# Mutational analysis of a minibinder against a CPS-53 prophage protein

The target is a CPS-53 (KpLE1) prophage protein from Enterobacteriaceae, possibly a single domain of it. The binding site is a helical surface that combines small nonpolar residues, a tyrosine and leucines with asparagines and acidic side chains.

Target sequence: MVFLHGLKFHHQTHEEQIAAAELEKQQLINQANDYMNSKQWPGKAAIGRLKGDELAQYNLWLDYLDALELVDTSGAPDIEWPTPPAVQAR

The starting design is a helical minibinder of 70 residues: MSEREKEEIIREMVRLFEARAPGHREAIERFEEWAREFVAENGSDPKISRDWLINNIIRKMRKMLREISQ

This is the structural model for those sequences.
């Protein structure tokens, strides 16, 4: 939404929209990392202890992180955010 | 993170890469070089967790393995 002086309304520039998109991107990345760390998946993967359903879920979350990093925030505010994997194990 | 821990991480990640790309000598060498630089740049930062480092090394490994298979 855009307007000039005389209204108490914040005009977002494209640069401000990009900055907001970068913040959202970083928040999603942080949330994904926090979740994977709470499951100890990276450490388990490094020593070969991640198998079966946990390994499948770890790979889905890594795909999600890869998709997040590919998001081009210069297209703000029209951004299609990737969908995170389900956070609940069956 | 100690220098011993850094070296252990690098060795385990290179071993995993070698297992998935046997005989790809140049790719293995490039991955190890990248991993050593990445751990050197990030592994002493107190805000950076071991799990974060391992995650990003595994992500790079997956990207490089995809490039080999193309």
């Amino acid at each position: 939404m855009v307007f000039l002086h005389g209204l108490k309304f914040h005009h977002q520039t494209h640069e401000e929209q990009i900055a907001a998109a970068e913040l959202e991107k970083q928040q999603l990345i942080n949330q994904a990392n926090d979740y994977m760390n709470s499951k100890q998946w990276p450490g388990k993967a490094a020593i070969g202890r991640l198998k079966g359903d946990e390994l499948a879920q770890y790979n889905l979350w890594l795909d999600y992180l890869d998709a997040l990093e590919l998001v081009d925030t210069s297209g703000a505010p029209d951004i299609e955010w990737p969908t995170p994997p389900a956070v609940q194990a069956r | 993170m100690s220098e011993r821990e850094k070296e252990e991480i690098i060795r385990e990640m290179v071993r995993l890469f070698e297992a998935r790309a046997p005989g790809h000598r140049e790719a293995i060498e490039r991955f190890e070089e990248w991993a050593r630089e990445f751990v050197a740049e990030n592994g002493s930062d107190p805000k950076i967790s071991r799990d974060w480092l391992i995650n990003n090394i595994i992500r790079k490994m997956r990207k490089m393995l995809r490039e080999i298979s193309q």

All structures and outcomes described here are computational predictions, and none has been measured experimentally.

At the start, binder M13 in helix 1 rests on target A46, and helix 3 supplies the rest of the interface. Binder D51 and I54 meet target P42, with I54 also reaching A46. Binder N55 hydrogen bonds to target N33 and Y58, and binder I58 lies against that tyrosine. Binder R59 and R62 cover target L62 and form salt bridges with nearby acids. Each round mutates the parent sequence, meaning the best design so far.

## Round 1: N55D

N55D is predicted to destabilize the complex strongly. In the parent sequence, N55 hydrogen bonds to target N33 and Y58 and lies against P42, whereas the variant has no reliable binding pose. Aspartate is similar in size, but its side chain is charged and donates no hydrogen bonds, which probably suits this partly nonpolar spot poorly. The mutation is discarded.

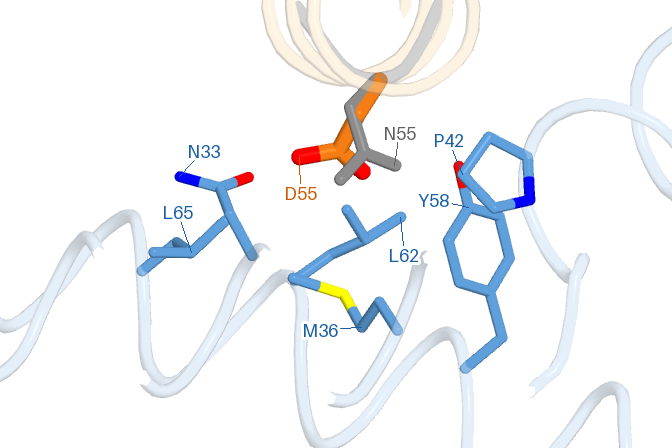
N55D is overlaid on the parent pose near target N33, P42 and Y58, with the old side chain gray, the new one orange and target residues blue. The close-ups each come from a single predicted structure, whose polar contacts are dashed; the text follows the consensus of the predictions, so the two can differ.

## Round 2: S49F+R59Y+R66N

A large predicted loss of stability follows S49F+R59Y+R66N, and the parent sequence stands. Binder R59 lies across target L62 and L65 and pairs with D66 and E69, while binder S49, in a loop, and R66, in helix 3, only graze the target. The variant cannot be placed with confidence. Losing the R59 salt bridges is a plausible cause, although this round does not separate the mutations.

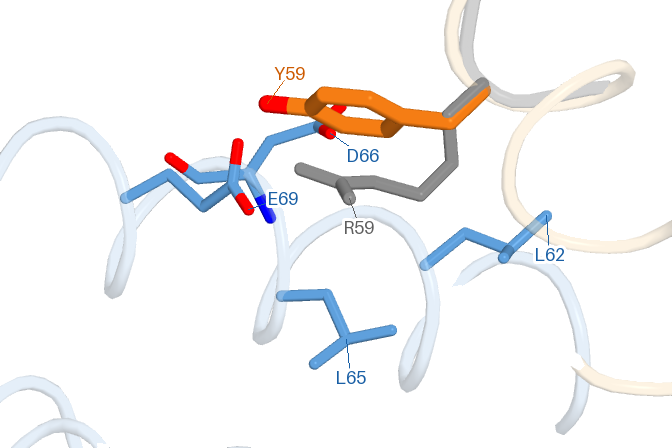
R59Y is overlaid on the parent pose beside target L62, L65, D66 and E69.

## Round 3: E12H+I58F+R66K

E12H+I58F+R66K is predicted to destabilize the complex and is dropped. Binder I58 sits against target Y58, while binder E12 (helix 1) and R66 only brush target A46 and D66, respectively. No dependable pose emerges for the variant. A phenyl ring may be too bulky beside the tyrosine, but the other mutations could also contribute.

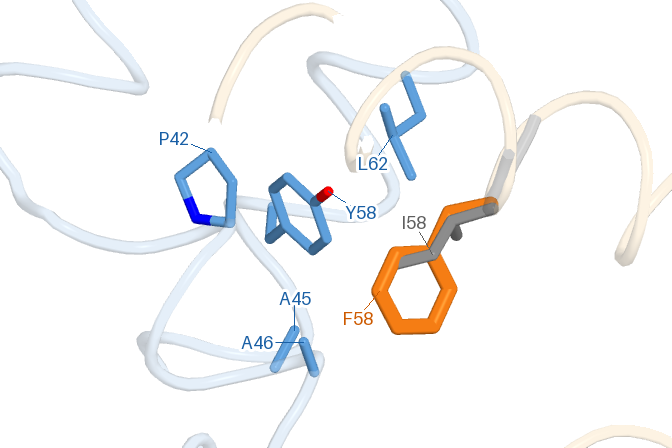
I58F is shown with target P42, A45, A46, Y58 and L62.

## Round 4: M13L

M13L is predicted to stabilize the complex and enters the parent sequence. Both side chains reach from helix 1 to target A46, so the contacts alone do not explain the gain. Leucine is branched and less flexible than methionine, and may settle against the alanine methyl group at a smaller cost in conformational freedom.

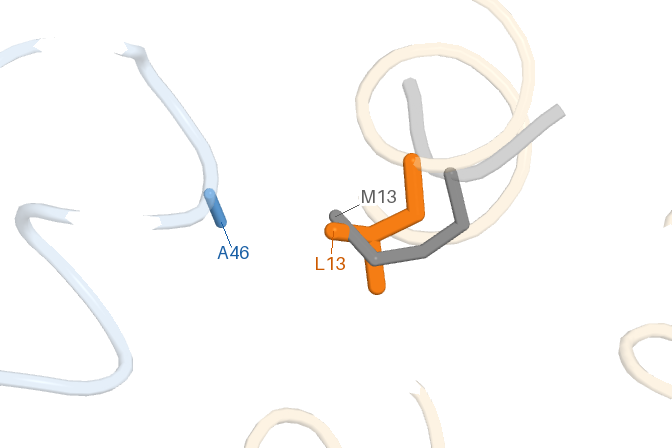
M13L is shown beside target A46.

## Round 5: W52R+R59N+R62W

The complex is predicted to be less stable with W52R+R59N+R62W, all in helix 3. Where binder W52 only skims target N33 and N37, R52 rests on N33 and forms a salt bridge with target D34. Binder N59 hydrogen bonds to target Y58. Binder W62 lies against target A45, L55, Y58 and L62 and hydrogen bonds to the target's own N59.

The pose shifts, however. Binder R20, I58 and M61 gain contacts, but the salt bridges to target D63 and D66 disappear, as does the packing of binder L13 and D51. The new interactions apparently fail to repay these losses, and the parent sequence is kept.

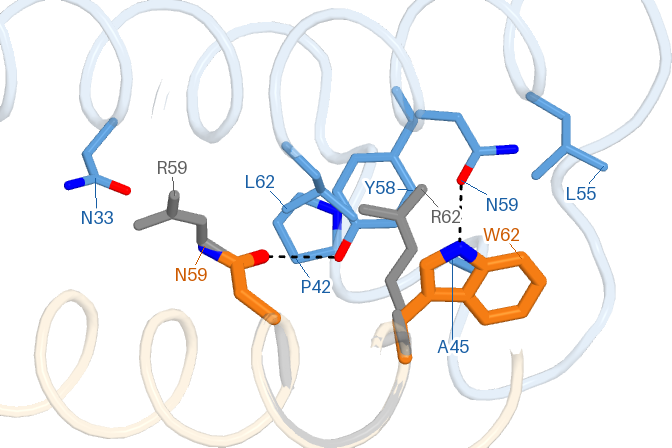
R59N+R62W is shown near target A45, L55, Y58, N59 and L62, with the old binder overlaid on the new pose.

## Round 6: E12A+I57L+K63R

Together, E12A+I57L+K63R are predicted to stabilize the complex, and all are carried forward. Binder E12 grazes target A46 and I47, while A12 grazes only A46. In helix 3, position 57 has no lasting target contact in either form, and R63 gains a marginal contact with target D66. Removing a charge near nonpolar residues may help, as may extending a cation toward an acid, but neither effect is isolated.

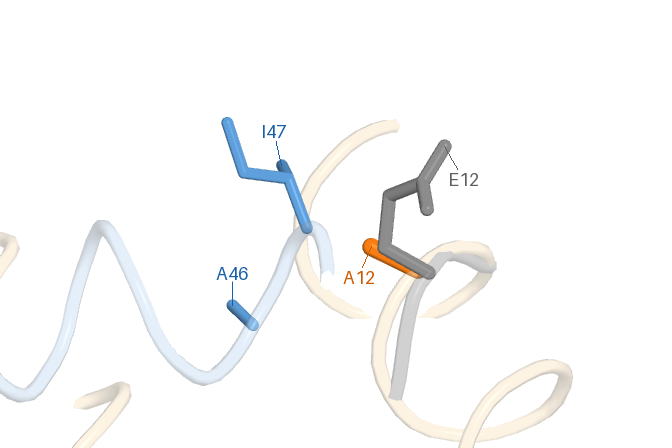
E12A is shown with target A46 and I47.

## Round 7: D51M+R62V+R66M

D51M+R62V+R66M sharply lowers the predicted stability of the complex and is rejected. In the parent sequence, D51 rests on target N37 and P42, R62 covers target L62 and pairs with D63 and D66, and binder R66 also pairs with D66. The variant has no trustworthy pose. Its nonpolar replacements cannot form these salt bridges, which likely contributes to the loss.

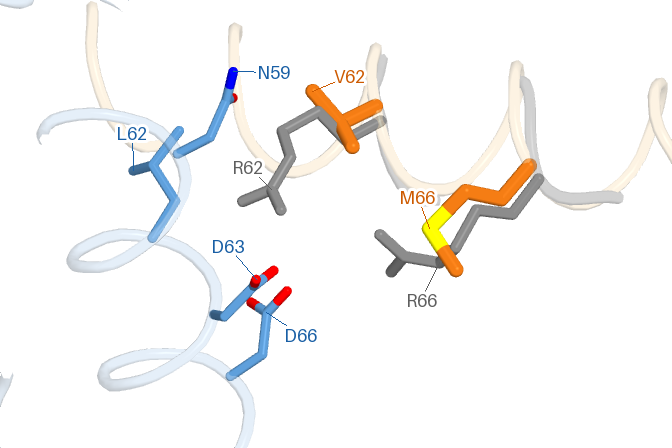
R62V+R66M is overlaid on the parent pose near target N59, L62, D63 and D66.

## Round 8: I54F

I54F alone is predicted to destabilize the complex greatly, so isoleucine stays. F54 keeps the contacts with target P42 and A46 and adds G43, while binder I58 newly reaches P42. These added contacts do not account for the result. One possibility is that the rigid ring crowds a place where binder and target helices approach closely.

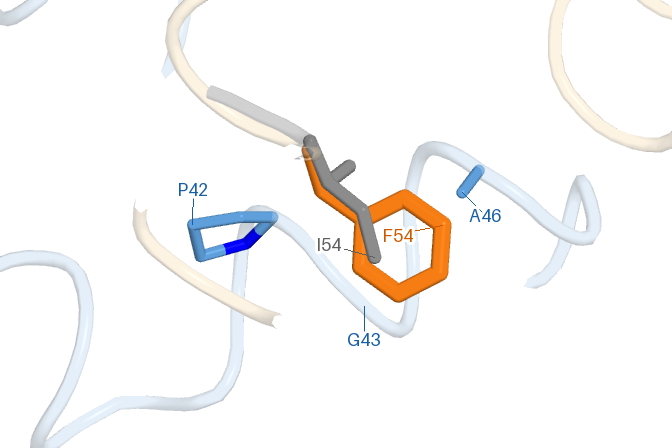
I54F is shown against target P42, G43 and A46.

## Round 9: L16F+R59H+R66T

Strong destabilization is predicted for L16F+R59H+R66T, which is set aside. Binder L16 in helix 1 only skims target A45, but binder R59 pairs with target D66 and E69, and binder R66 with D66. The variant's placement is uncertain. Histidine and threonine are shorter than arginine and largely or wholly neutral, so they probably leave these acids without partners.

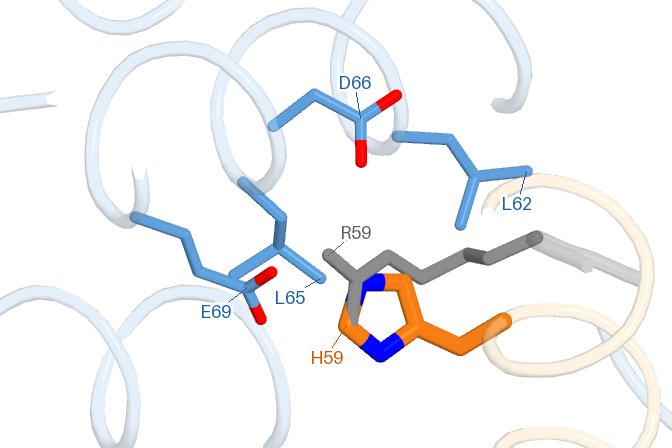
R59H is shown with target L62, L65, D66 and E69.

## Round 10: I10V

I10V leaves predicted stability essentially unchanged and is not adopted. Neither residue at this helix 1 position makes a persistent target contact, consistent with the removal of a methyl group mattering little.

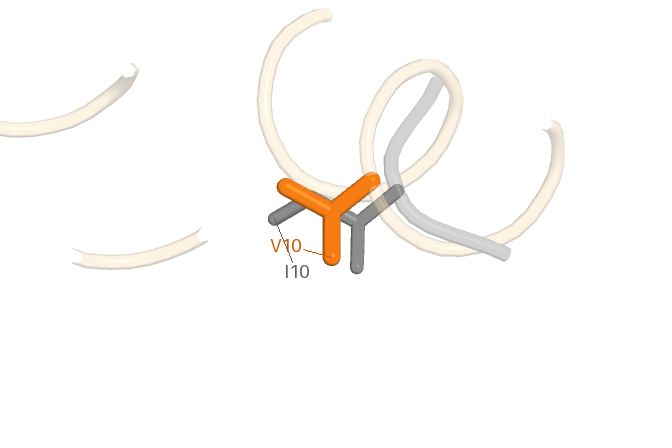
I10V is shown with no target residue close enough to draw.

## Round 11: D51P+I54Q+N55L

D51P+I54Q+N55L is predicted to destabilize the complex severely, and the parent sequence remains. All three original residues lie against target P42, and the variant finds no reliable pose. Leucine cannot reproduce the hydrogen bonds to target N33 and Y58, glutamine brings a polar group to a nonpolar patch, and proline may disturb helix 3. Any of these could be responsible.

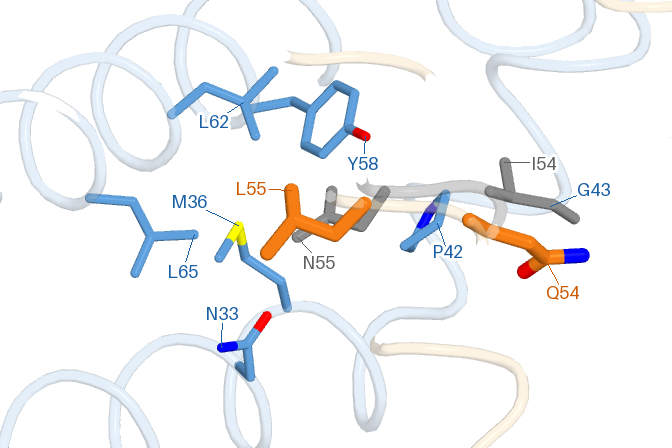
I54Q+N55L is overlaid on the parent pose near target N33, P42, G43 and Y58.

## Round 12: S49E+N55E+R62V

With S49E+N55E+R62V, the complex is predicted to be far less stable, and the variant is discarded. The binder adopts a different pose. Its residue 55 leaves target N33, P42 and Y58 for K8, and its residue 62 leaves target L62, D63 and D66 for E15 and E16. Binder residue 49 loses its faint contact with target N37. Adding acids while removing an arginine plausibly makes the binder a poor match for the original, acidic site.

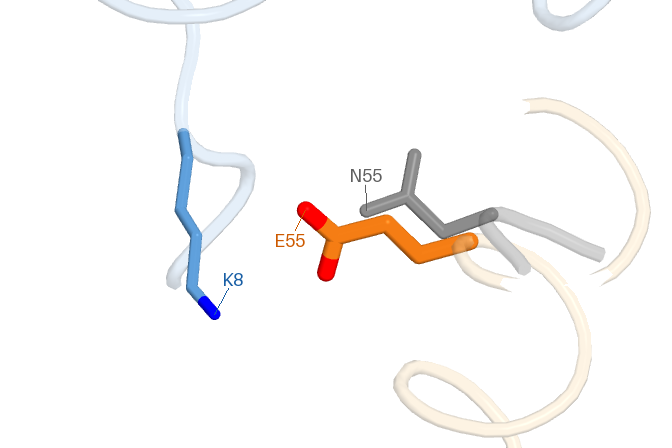
N55E is shown beside target K8, with the old binder overlaid on the new pose.

## Round 13: R11D+I48V+I68L

R11D+I48V+I68L has no appreciable effect on predicted stability, so the parent sequence is retained. These positions, in helix 1, a loop and helix 3, have no sustained target contact before or after mutation. That may be why even a charge reversal is tolerated.

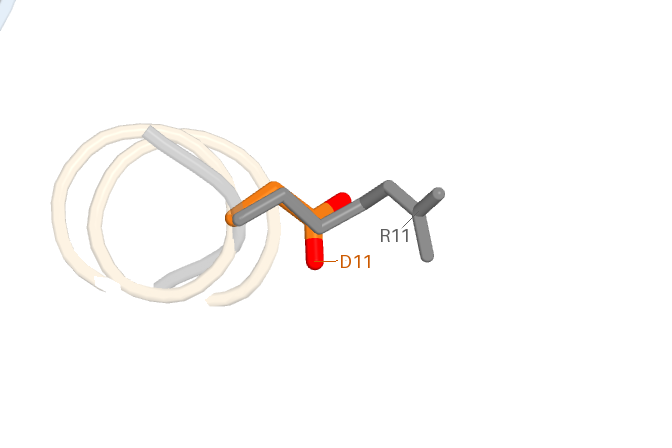
R11D is shown with no target residue within drawing range.

## Round 14: R59Y

On its own, R59Y is predicted to destabilize the complex strongly and is rejected. Arginine lies along target L62 and L65 and forms salt bridges with D66 and E69, whereas tyrosine merely grazes E69. Binder I58 gains a contact with target P42, apparently without compensating. The result suggests that this site favors a long aliphatic stem ending in a positive charge, in line with rounds 2, 5 and 9.

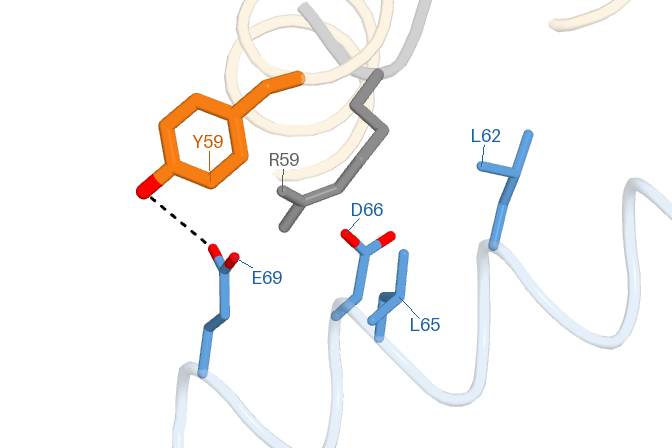
R59Y is shown with target L62, L65, D66 and E69.

## Round 15: I58V

I58V reduces the predicted stability of the complex and is not kept. Isoleucine contacts target A45 and Y58, while valine keeps Y58 and exchanges A45 for L62. The shorter side chain may fill this space less completely. Together with the less conclusive phenylalanine variant of round 3, this hints at a preference for intermediate size.

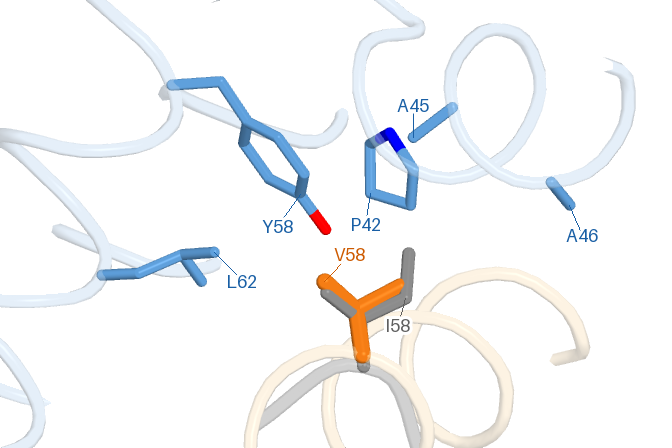
I58V is shown among target P42, A45, A46, Y58 and L62.

## Round 16: L13M+R63K+S69R

A large destabilization is predicted for L13M+R63K+S69R, leaving the parent sequence in place. Binder residue 13 still rests on target A46, residue 63 still brushes target D66, and residue 69, at the end of helix 3, still has no regular partner. The contacts therefore offer no explanation. The direction agrees with rounds 4 and 6, since two accepted mutations are reversed, but their separate shares are unknown.

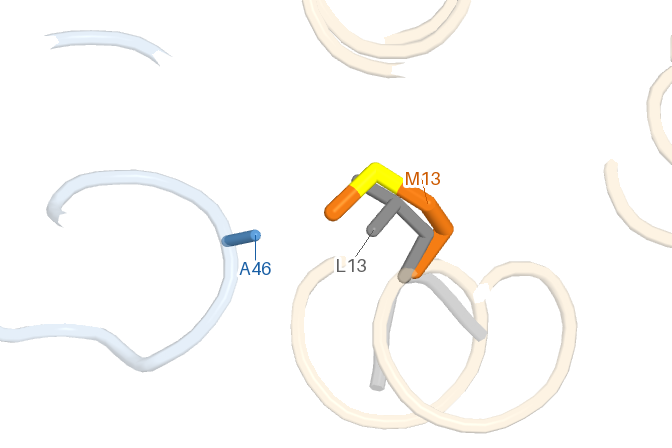
L13M is shown beside target A46.

## Round 17: E37R+W52V+L53A

E37R+W52V+L53A is predicted to stabilize the complex strongly and becomes the parent sequence. Binder W52 only skims target N33, whereas V52 sits against it, and binder N55 and I58 both gain contact with target L62. Binder positions 37 (helix 2) and 53 (helix 3) have no steady partner on the target in either form. Smaller residues at 52 and 53 may let helix 3 seat more closely, although no single mutation can be credited.

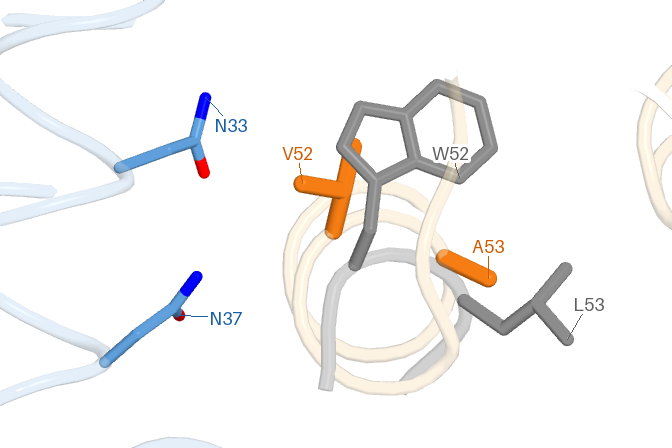
W52V+L53A is shown near target N33 and N37.

## Round 18: E29A

Predicted stability is about the same with E29A, and the parent sequence is unchanged. Neither glutamate nor alanine at this helix 2 position consistently touches the target, which fits the neutral outcome.

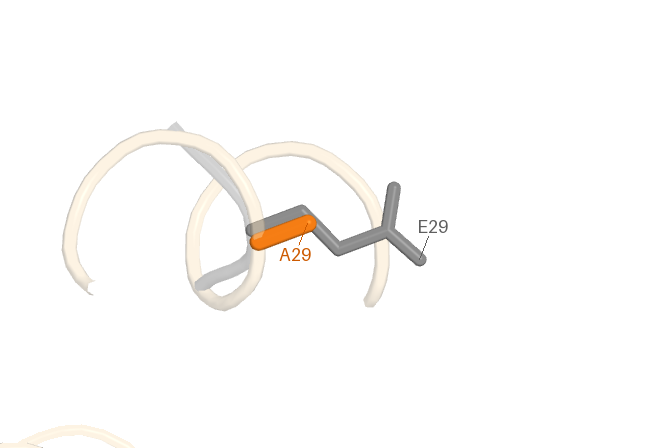
E29A is shown with no target residue near enough to draw.

## Final design

The best design comes from round 17 and carries E12A+M13L+E37R+W52V+L53A+I57L+K63R. It is predicted to form a far more stable complex than the starting design, with a confidently modelled interface.

Final sequence: MSEREKEEIIRALVRLFEARAPGHREAIERFEEWARRFVAENGSDPKISRDVAINNLIRKMRRMLREISQ

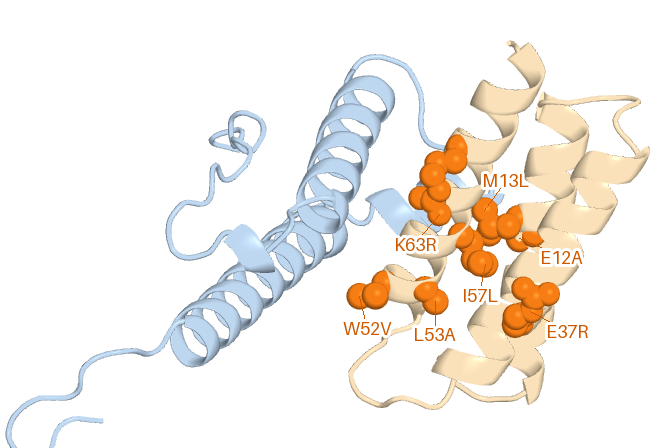
The final complex is shown with the target pale blue, the binder pale orange and side chains that differ from the start as orange spheres.

## What the target wants from a binder

The predictions favor an interface carried by helix 3, with medium-sized aliphatic residues on the nonpolar patch. Binder I54 covers target P42 and A46, and binder I58 covers target A45, Y58 and L62. From helix 1, leucine is preferred to methionine at position 13. Position 55 favors asparagine, whose neutral amide hydrogen bonds to target N33 and Y58. Binder D51 rests on target N37 and P42, and binder V52 on target N33, though neither is tested alone.

The acidic edge favors arginine. Binder R59 pairs with target D66 and E69, binder R62 with D63 and binder R63 with D66, while the stems of R59 and R62 cover target L62. The evidence is most direct for R59.

The predictions argue against an acid at binder position 55, an aromatic ring at 54 or 59, shortening I58, and removing the positive charges that face the target's acids. Extra contacts alone do not ensure a gain in predicted stability, and variants confined to noncontacting positions 10, 11, 29, 48 and 68 make little difference.